Substitutions in a nanobody against a barn swallow RNase H-like domain-containing protein

The target was a reverse transcriptase/retrotransposon-derived RNase H-like domain-containing protein from Hirundo rustica rustica, possibly just one domain of it. The site was mostly helical, with polar side chains beside small nonpolar patches and a loop alongside. All structures and outcomes here were computed predictions, not measurements.

Target sequence: MDGGRFPTEVINKIIAMSPPTSKKETQAFLGAIGFWRMHIPEYSQIVSPLYLVTCKKNDFHWGPEQQQAFAQIKQEIAHAVALGPVRTDQR

Starting nanobody: EVQLVESGGGLVQTGDSLRLSCAASGSNVSDLLFAWFRQAPGKQRELVARVNFGNYTRYADFAKVRFTISRDTAKQTVYLQMSSLRPEDTAVYYCAVLLNVEYYWGQGTQVTVSS

Folding the sequences together gives this model.
Amino acid sequence: MDGGRFPTEVINKIIAMSPPTSKKETQAFLGAIGFWRMHIPEYSQIVSPLYLVTCKKNDFHWGPEQQQAFAQIKQEIAHAVALGPVRTDQR
Amino acid sequence: EVQLVESGGGLVQTGDSLRLSCAASGSNVSDLLFAWFRQAPGKQRELVARVNFGNYTRYADFAKVRFTISRDTAKQTVYLQMSSLRPEDTAVYYCAVLLNVEYYWGQGTQVTVSS
């Protein structure tokens, strides 16, 4: 991976994803966004309701907390891309 | 399409407070990410603060103590409350909305802070 650039296609796919409907889909989403852990302040706090969905002890549940976390982390990723390390005029 | 109109700028003195407003109009604006940016003469536009879905907020370091971003979804308005203003806060302040992975900007409102 040269220089940390992100394929636009991958980013667009993440932003366009519908809310997960299963533990497996939630795990897949968390895997796909894992790169941004080091680029988003408070990443773990934001995504914690999604990690709870994937816990083997819990039944699948998608409520307001999950929807808020899902929407927030997608917005954080979109913001990071919009103002990422290679953008020169945004801080 | 989203339209943004900033207001509330003006000339103030060091130490004053000022509240900027951003009226947003268009379809599906309720839970979009909104931000304030500013651009001083001869400088690049810089992030001041942003508010995400569910009123989650983030601030630039210079703004963390003195500025507060908020939104009123019923009025489709985003605010920037600025306090303890200093001459270095002089800039055009832009409201912006994040659509996909790009910010779209309003026309800006001038804030001038005198000694």

Numbering is sequential along each chain, with no antibody scheme applied. At the start, the nanobody's CDR1 met target Q75, CDR2 lay against target Q68 to H79 and the P41/E42 loop, and CDR3 covered target A78 to A82. Every substitution below was in the nanobody, and each variant was built from and compared with the best design so far.

1. V101→I changed a CDR3 valine that rested on target A78 and V81. Predicted affinity was essentially unchanged, and valine stayed. Isoleucine touched the same residues, and nanobody N52 gained a hydrogen bond to target Q72. The patch apparently accepted an extra methyl group without rewarding it.

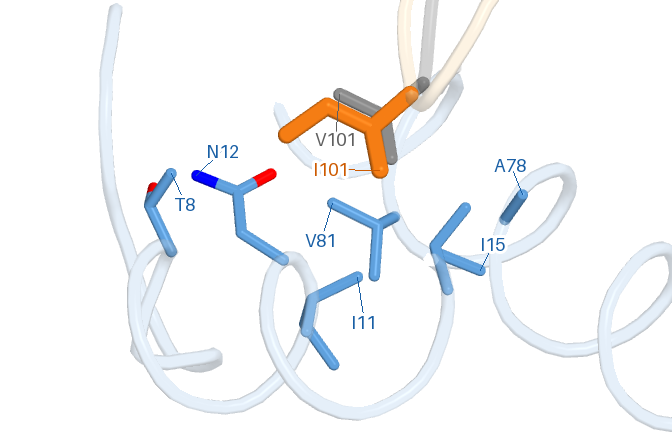
V101→I near target A78 and V81, with the old side chain gray, the new one orange and target residues blue. The close-ups each come from a single predicted structure, whose polar contacts are dashed; the description keeps to bonds found in a majority of the models.

2. D31→Q, R50→Q and Y56→H came together. D31's backbone had hydrogen-bonded to target Q75. R50, in CDR2, had formed a salt bridge with target E76 and both hydrogen-bonded to and lain against H79. Y56 had bonded to target E42 and touched I46 and Q72. Predicted affinity decreased sharply. No reliable complex emerged, and no single substitution could be blamed.

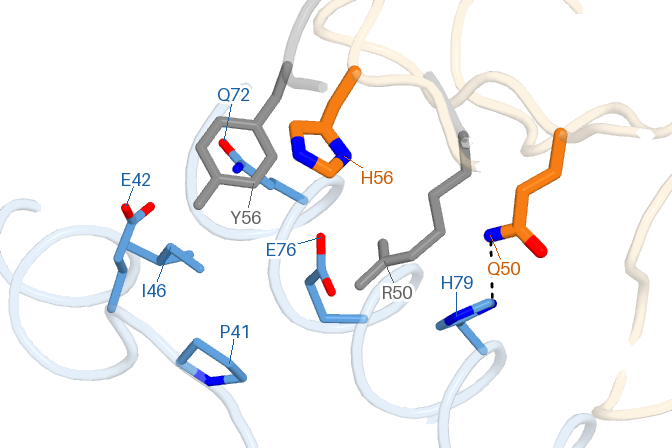
Y56→H and R50→Q with target E42, I46, Q72, E76 and H79.

3. R50→N replaced only the arginine spanning target E76 and H79. This was predicted to impair binding severely, and the nanobody's placement became uncertain. Asparagine is short and polar, so it probably could neither reach E76 nor cover the H79 ring.

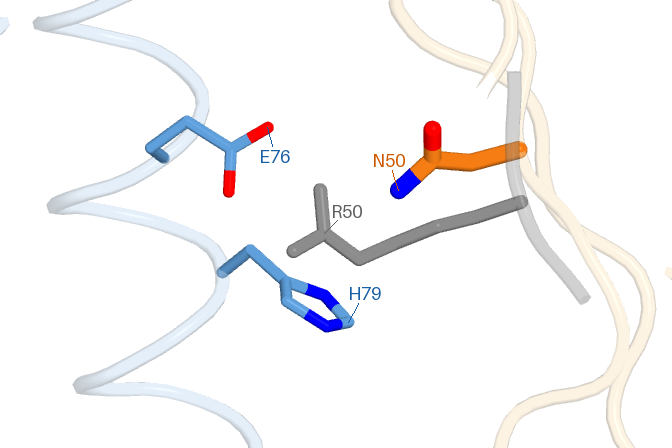
R50→N beside target E76 and H79.

4. R50→Y and Y56→N changed that same arginine and the tyrosine contacting target E42, I46 and Q72. Predicted affinity decreased. Y50 still lay against target H79 and hydrogen-bonded to E76, but N56 only grazed Q72. A large residue seemed able to do part of arginine's job, though the cost could not be divided between the two positions.

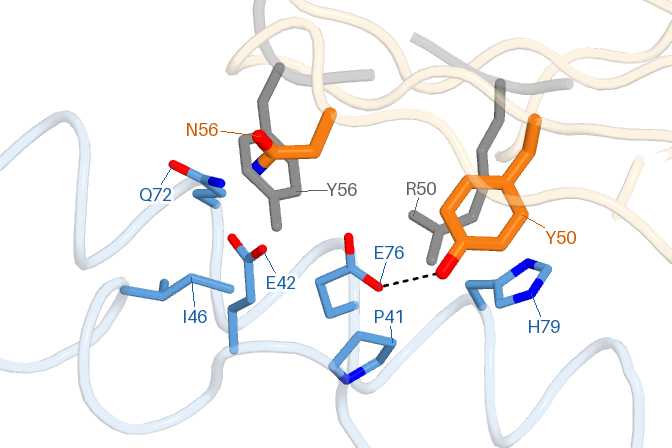
R50→Y and Y56→N with target E42, I46, Q72, E76 and H79.

5. L33→N altered the CDR1 leucine lying against target Q75. The result was a large decrease in predicted affinity. Asparagine kept that contact and added a hydrogen bond to Q75, but nanobody D31 lost its backbone bond to Q75 and F53 left target Q68. Burying a polar group here may have cost more than the new bond repaid.

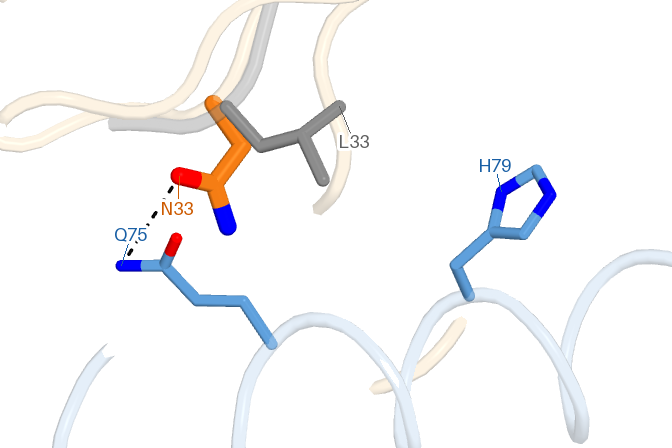
L33→N beside target Q75 and H79.

6. F53→Y was paired with L98→D. F53 had covered target Q68 and A71, with backbone hydrogen bonds to Q72 and Q75, while L98 in CDR3 had sat on target A78 and H79. The pair was predicted to impair binding greatly and gave no dependable arrangement. Placing a charge against A78 was the likelier problem, though neither substitution was isolated.

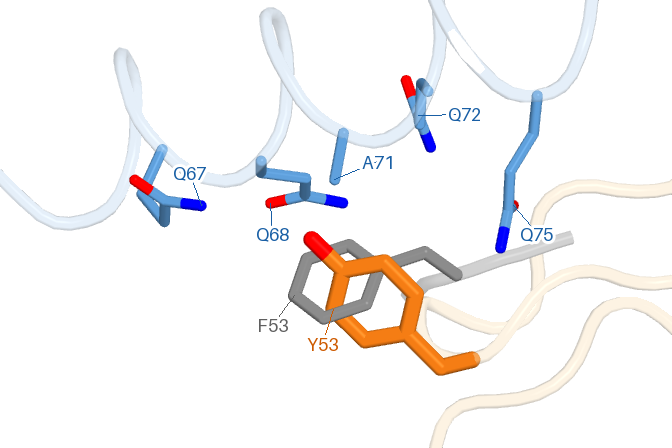
F53→Y overlaid on the earlier design's pose, with target Q67, Q68, A71, Q72 and Q75.

7. V29→I and L32→D were both in CDR1, where V29 had no consistent target contact and L32 only brushed target Q75. Predicted affinity increased, making this the best design so far. The new residues made no closer contact than the old ones, leaving the gain unexplained. A change in loop shape was one possibility.

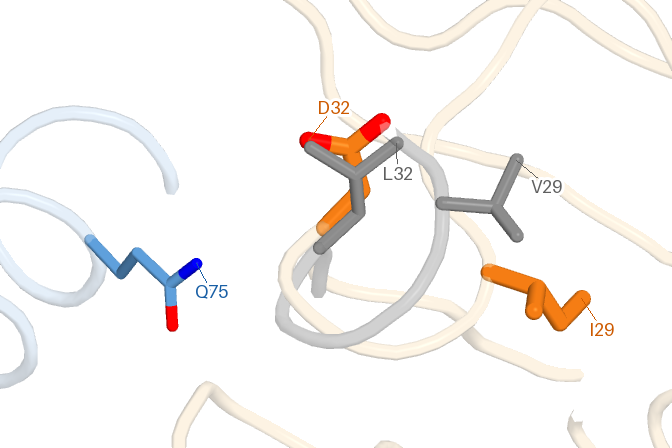
L32→D and V29→I with target Q75.

8. Y56→W, L98→F and Y103→A were combined. Y56 now lay on target Q68 and Q72, and L98 on A78 and H79. Y103, in CDR3, had hydrogen-bonded to target H79 and covered H79, A82 and L83. Predicted affinity fell steeply, with no trustworthy complex. Crowding by the larger rings, loss of the Y103 ring, or both could have been responsible.

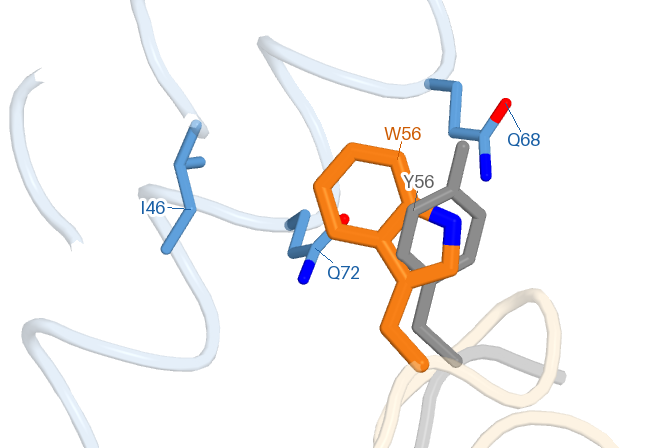
Y56→W near target I46, Q68 and Q72.

9. L33→H, R50→S and L98→I changed residues that had touched target Q75, E76/H79 and A78/H79, respectively. Together they were predicted to impair binding badly, and no clear pose formed. Serine was probably too short to cover H79, but the other substitutions may also have contributed.

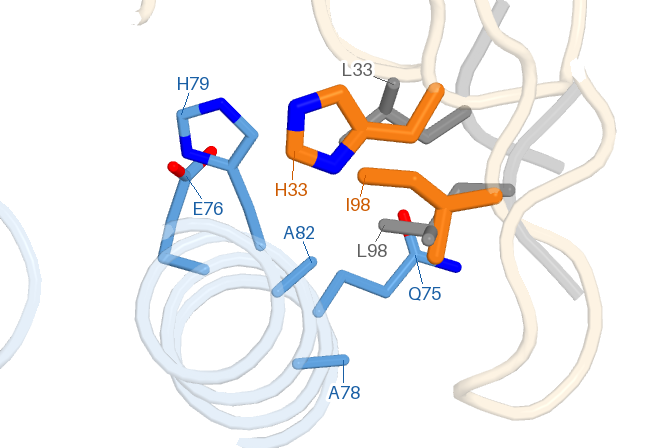
L98→I and L33→H with target Q75, E76, A78, H79 and A82.

10. R50→P and Y103→H replaced the arginine on target E76 and H79 and the tyrosine on H79, A82 and L83. A large drop in predicted affinity followed, without a credible placement. Both substitutions shrank side chains around H79, and proline may also have distorted the nanobody's strand.

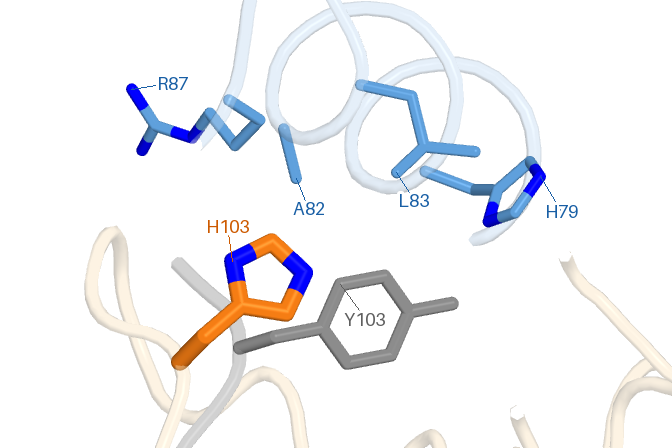
Y103→H overlaid on the earlier design's pose, with target H79, A82, L83 and R87.

11. L33→H, F53→T and V101→M altered the residues resting on target Q75, Q68/A71 and A78/V81, respectively. This variant was predicted to impair binding heavily. Its pose was unresolved, and with nonpolar contacts changed all along the helix, the cause could not be narrowed down.

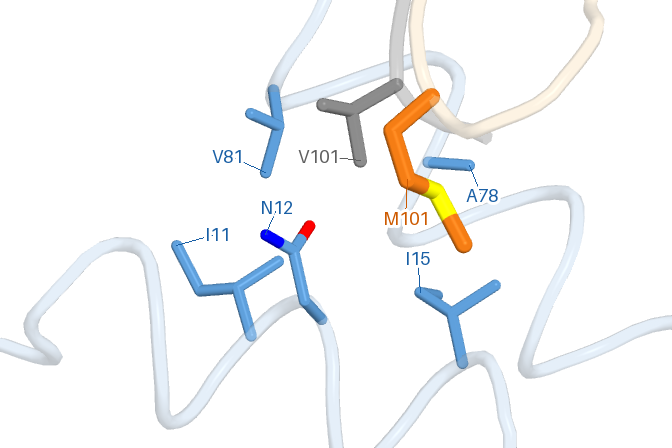
V101→M overlaid on the earlier design's pose, with target I11, N12, I15, A78 and V81.

12. Y103→L changed only the tyrosine that bonded to target H79 and covered H79, A82 and L83. Predicted affinity decreased greatly. Leucine still touched H79 and A82 but lost the hydrogen bond and L83. Nanobody L33 gained contact with target H79, while R58 lost its bond to the target P41 backbone. Nonpolar bulk apparently could not replace tyrosine's ring and hydroxyl.

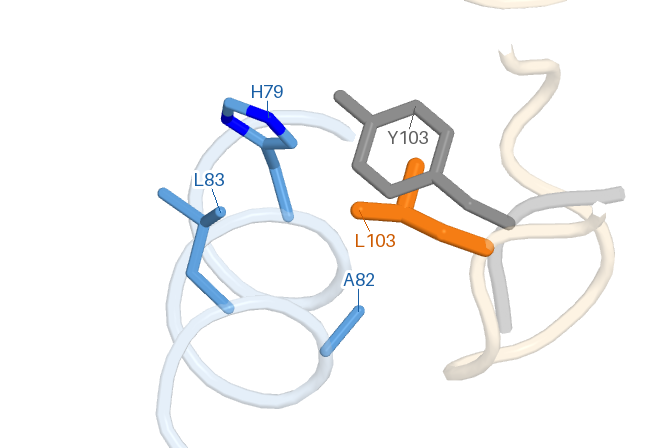
Y103→L with target H79, A82 and L83.

13. F34→V, F53→Y and N100→M came together. F34 had no stable target contact, F53 covered target Q68 and A71, and N100 in CDR3 barely reached target A78. The set was predicted to improve binding and became the best design so far. Y53 extended to target Q67 and kept the backbone bonds to Q68 and Q75. M100 reached target N12 and I15 on another helix, while V34 still made no steady contact. The wider coverage plausibly helped, though no substitution could take sole credit. Tyrosine's tolerance here also pointed toward L98→D as the problem in variant 6.

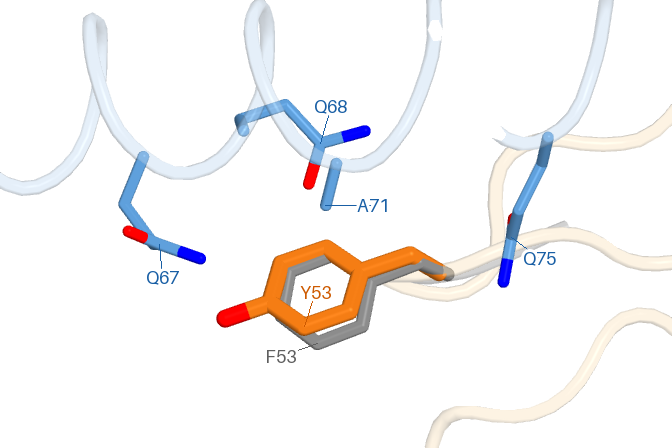
F53→Y with target Q67, Q68, A71 and Q75.

14. N52→G removed a CDR2 side chain that hydrogen-bonded to target E76. Predicted affinity increased, and this became the best design so far. Glycine only skimmed target Q75, but nanobody Y56 now lay against E76 and hydrogen-bonded to it. The extra room or backbone flexibility probably let the tyrosine take over, with a broader contact than asparagine had offered.

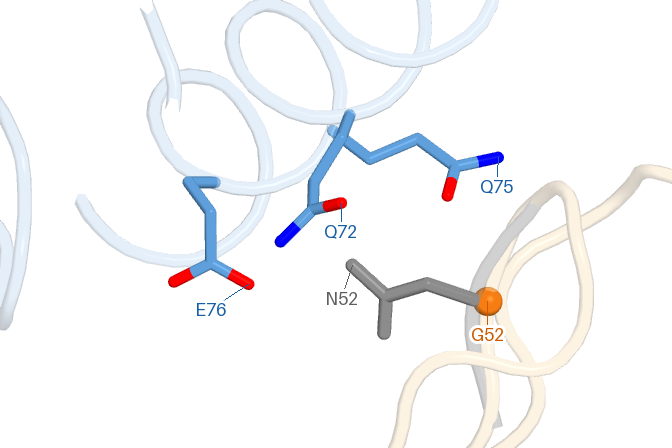
N52→G near target Q72, Q75 and E76.

15. R50→M and Y104→H replaced the arginine on target E76 and H79 and a CDR3 tyrosine with no lasting target contact. Predicted affinity stayed about level, and neither was kept. M50 lay against H79 without the salt bridge or hydrogen bond, and H104 made no steady contact. Nanobody R58 lost its bond to the target P41 backbone and its salt bridge with E42. In this background, a long side chain covering H79 seemed to matter more than the charge.

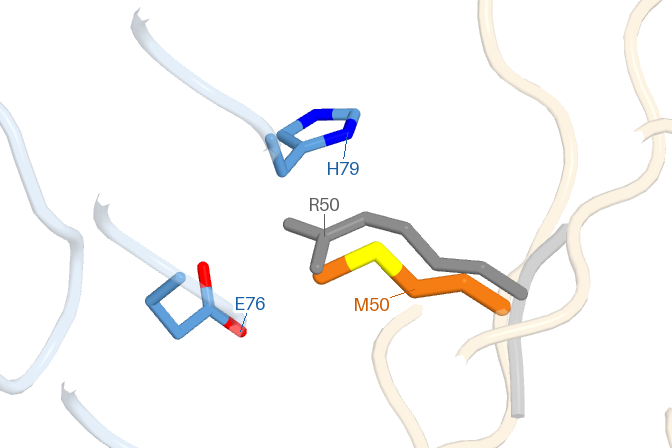
R50→M beside target E76 and H79.

16. Y53→I and V101→S changed the tyrosine on target Q67, Q68 and A71 and the valine on A78 and V81. They were predicted to impair binding. I53 touched target A71, Q72 and Q75 but gave up Q67 and Q68, and S101 kept only V81. Nanobody L33 replaced L47 against target H79, while the bonds from Y56 to target E76 and from R58 to target P41 disappeared. Reduced coverage at both ends of the helix likely contributed.

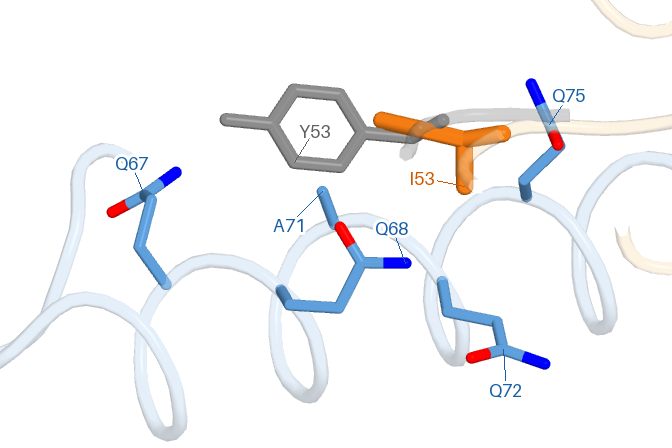
Y53→I with target Q67, Q68, A71, Q72 and Q75.

17. L33→K replaced the leucine against target Q75. Predicted affinity decreased sharply. Lysine still touched Q75, so the contacts alone did not explain the loss. As with asparagine, a polar group, here a charged one, may have been costly to bury.

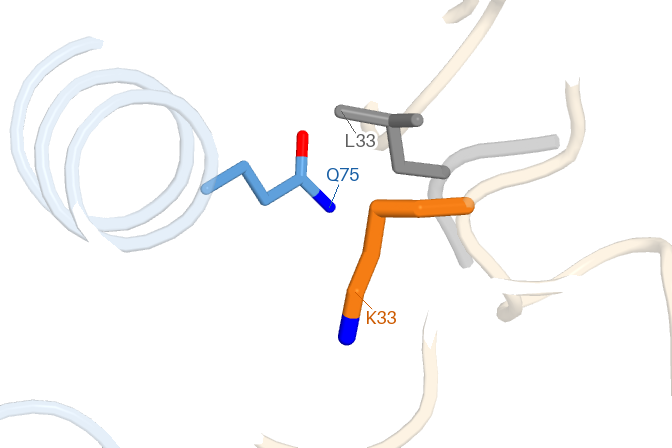
L33→K beside target Q75.

The best design overall was variant 14, carrying V29→I, L32→D, F34→V, N52→G, F53→Y and N100→M. Its interface was confidently modelled, and its predicted affinity was far higher than the starting nanobody's.

Final sequence: EVQLVESGGGLVQTGDSLRLSCAASGSNISDDLVAWFRQAPGKQRELVARVGYGNYTRYADFAKVRFTISRDTAKQTVYLQMSSLRPEDTAVYYCAVLLMVEYYWGQGTQVTVSS

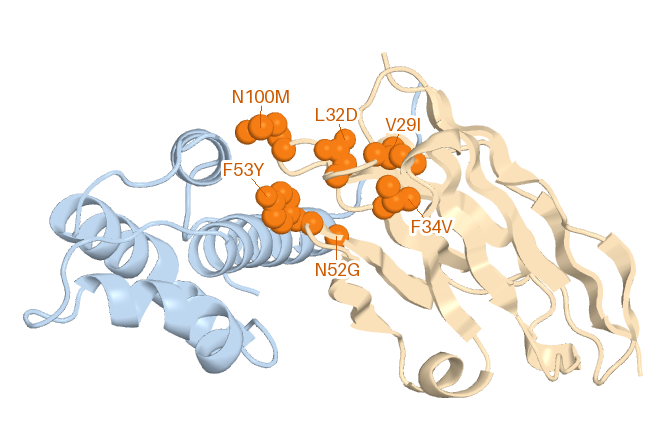
The final complex, with the target pale blue, the nanobody pale orange and side chains that differ from the start as orange spheres.

The predictions favored a binder that covered the target helix from Q67 to L83 and surrounded H79. The clearest preferences were for nanobody Y103 on target H79 and A82, nonpolar L33 on target Q75, and a long side chain at position 50 against H79. Arginine there also paired with target E76, although methionine appeared tolerated. Glycine was favored at 52, with nanobody Y56 meeting E76.

With less direct evidence, the predictions favored an aromatic at 53 on target Q67, Q68 and A71, leucine at 98 on A78 and H79, valine or isoleucine at 101 on A78 and V81, and methionine at 100 reaching N12 and I15. Nanobody R58 on the target's P41/E42 loop and framework F37 and L47 on target L83 and H79 completed the interface but were never varied. The predictions argued against polar or charged residues at 33, short ones at 50, loss of the tyrosine at 103 and, more tentatively, a negative charge at 98.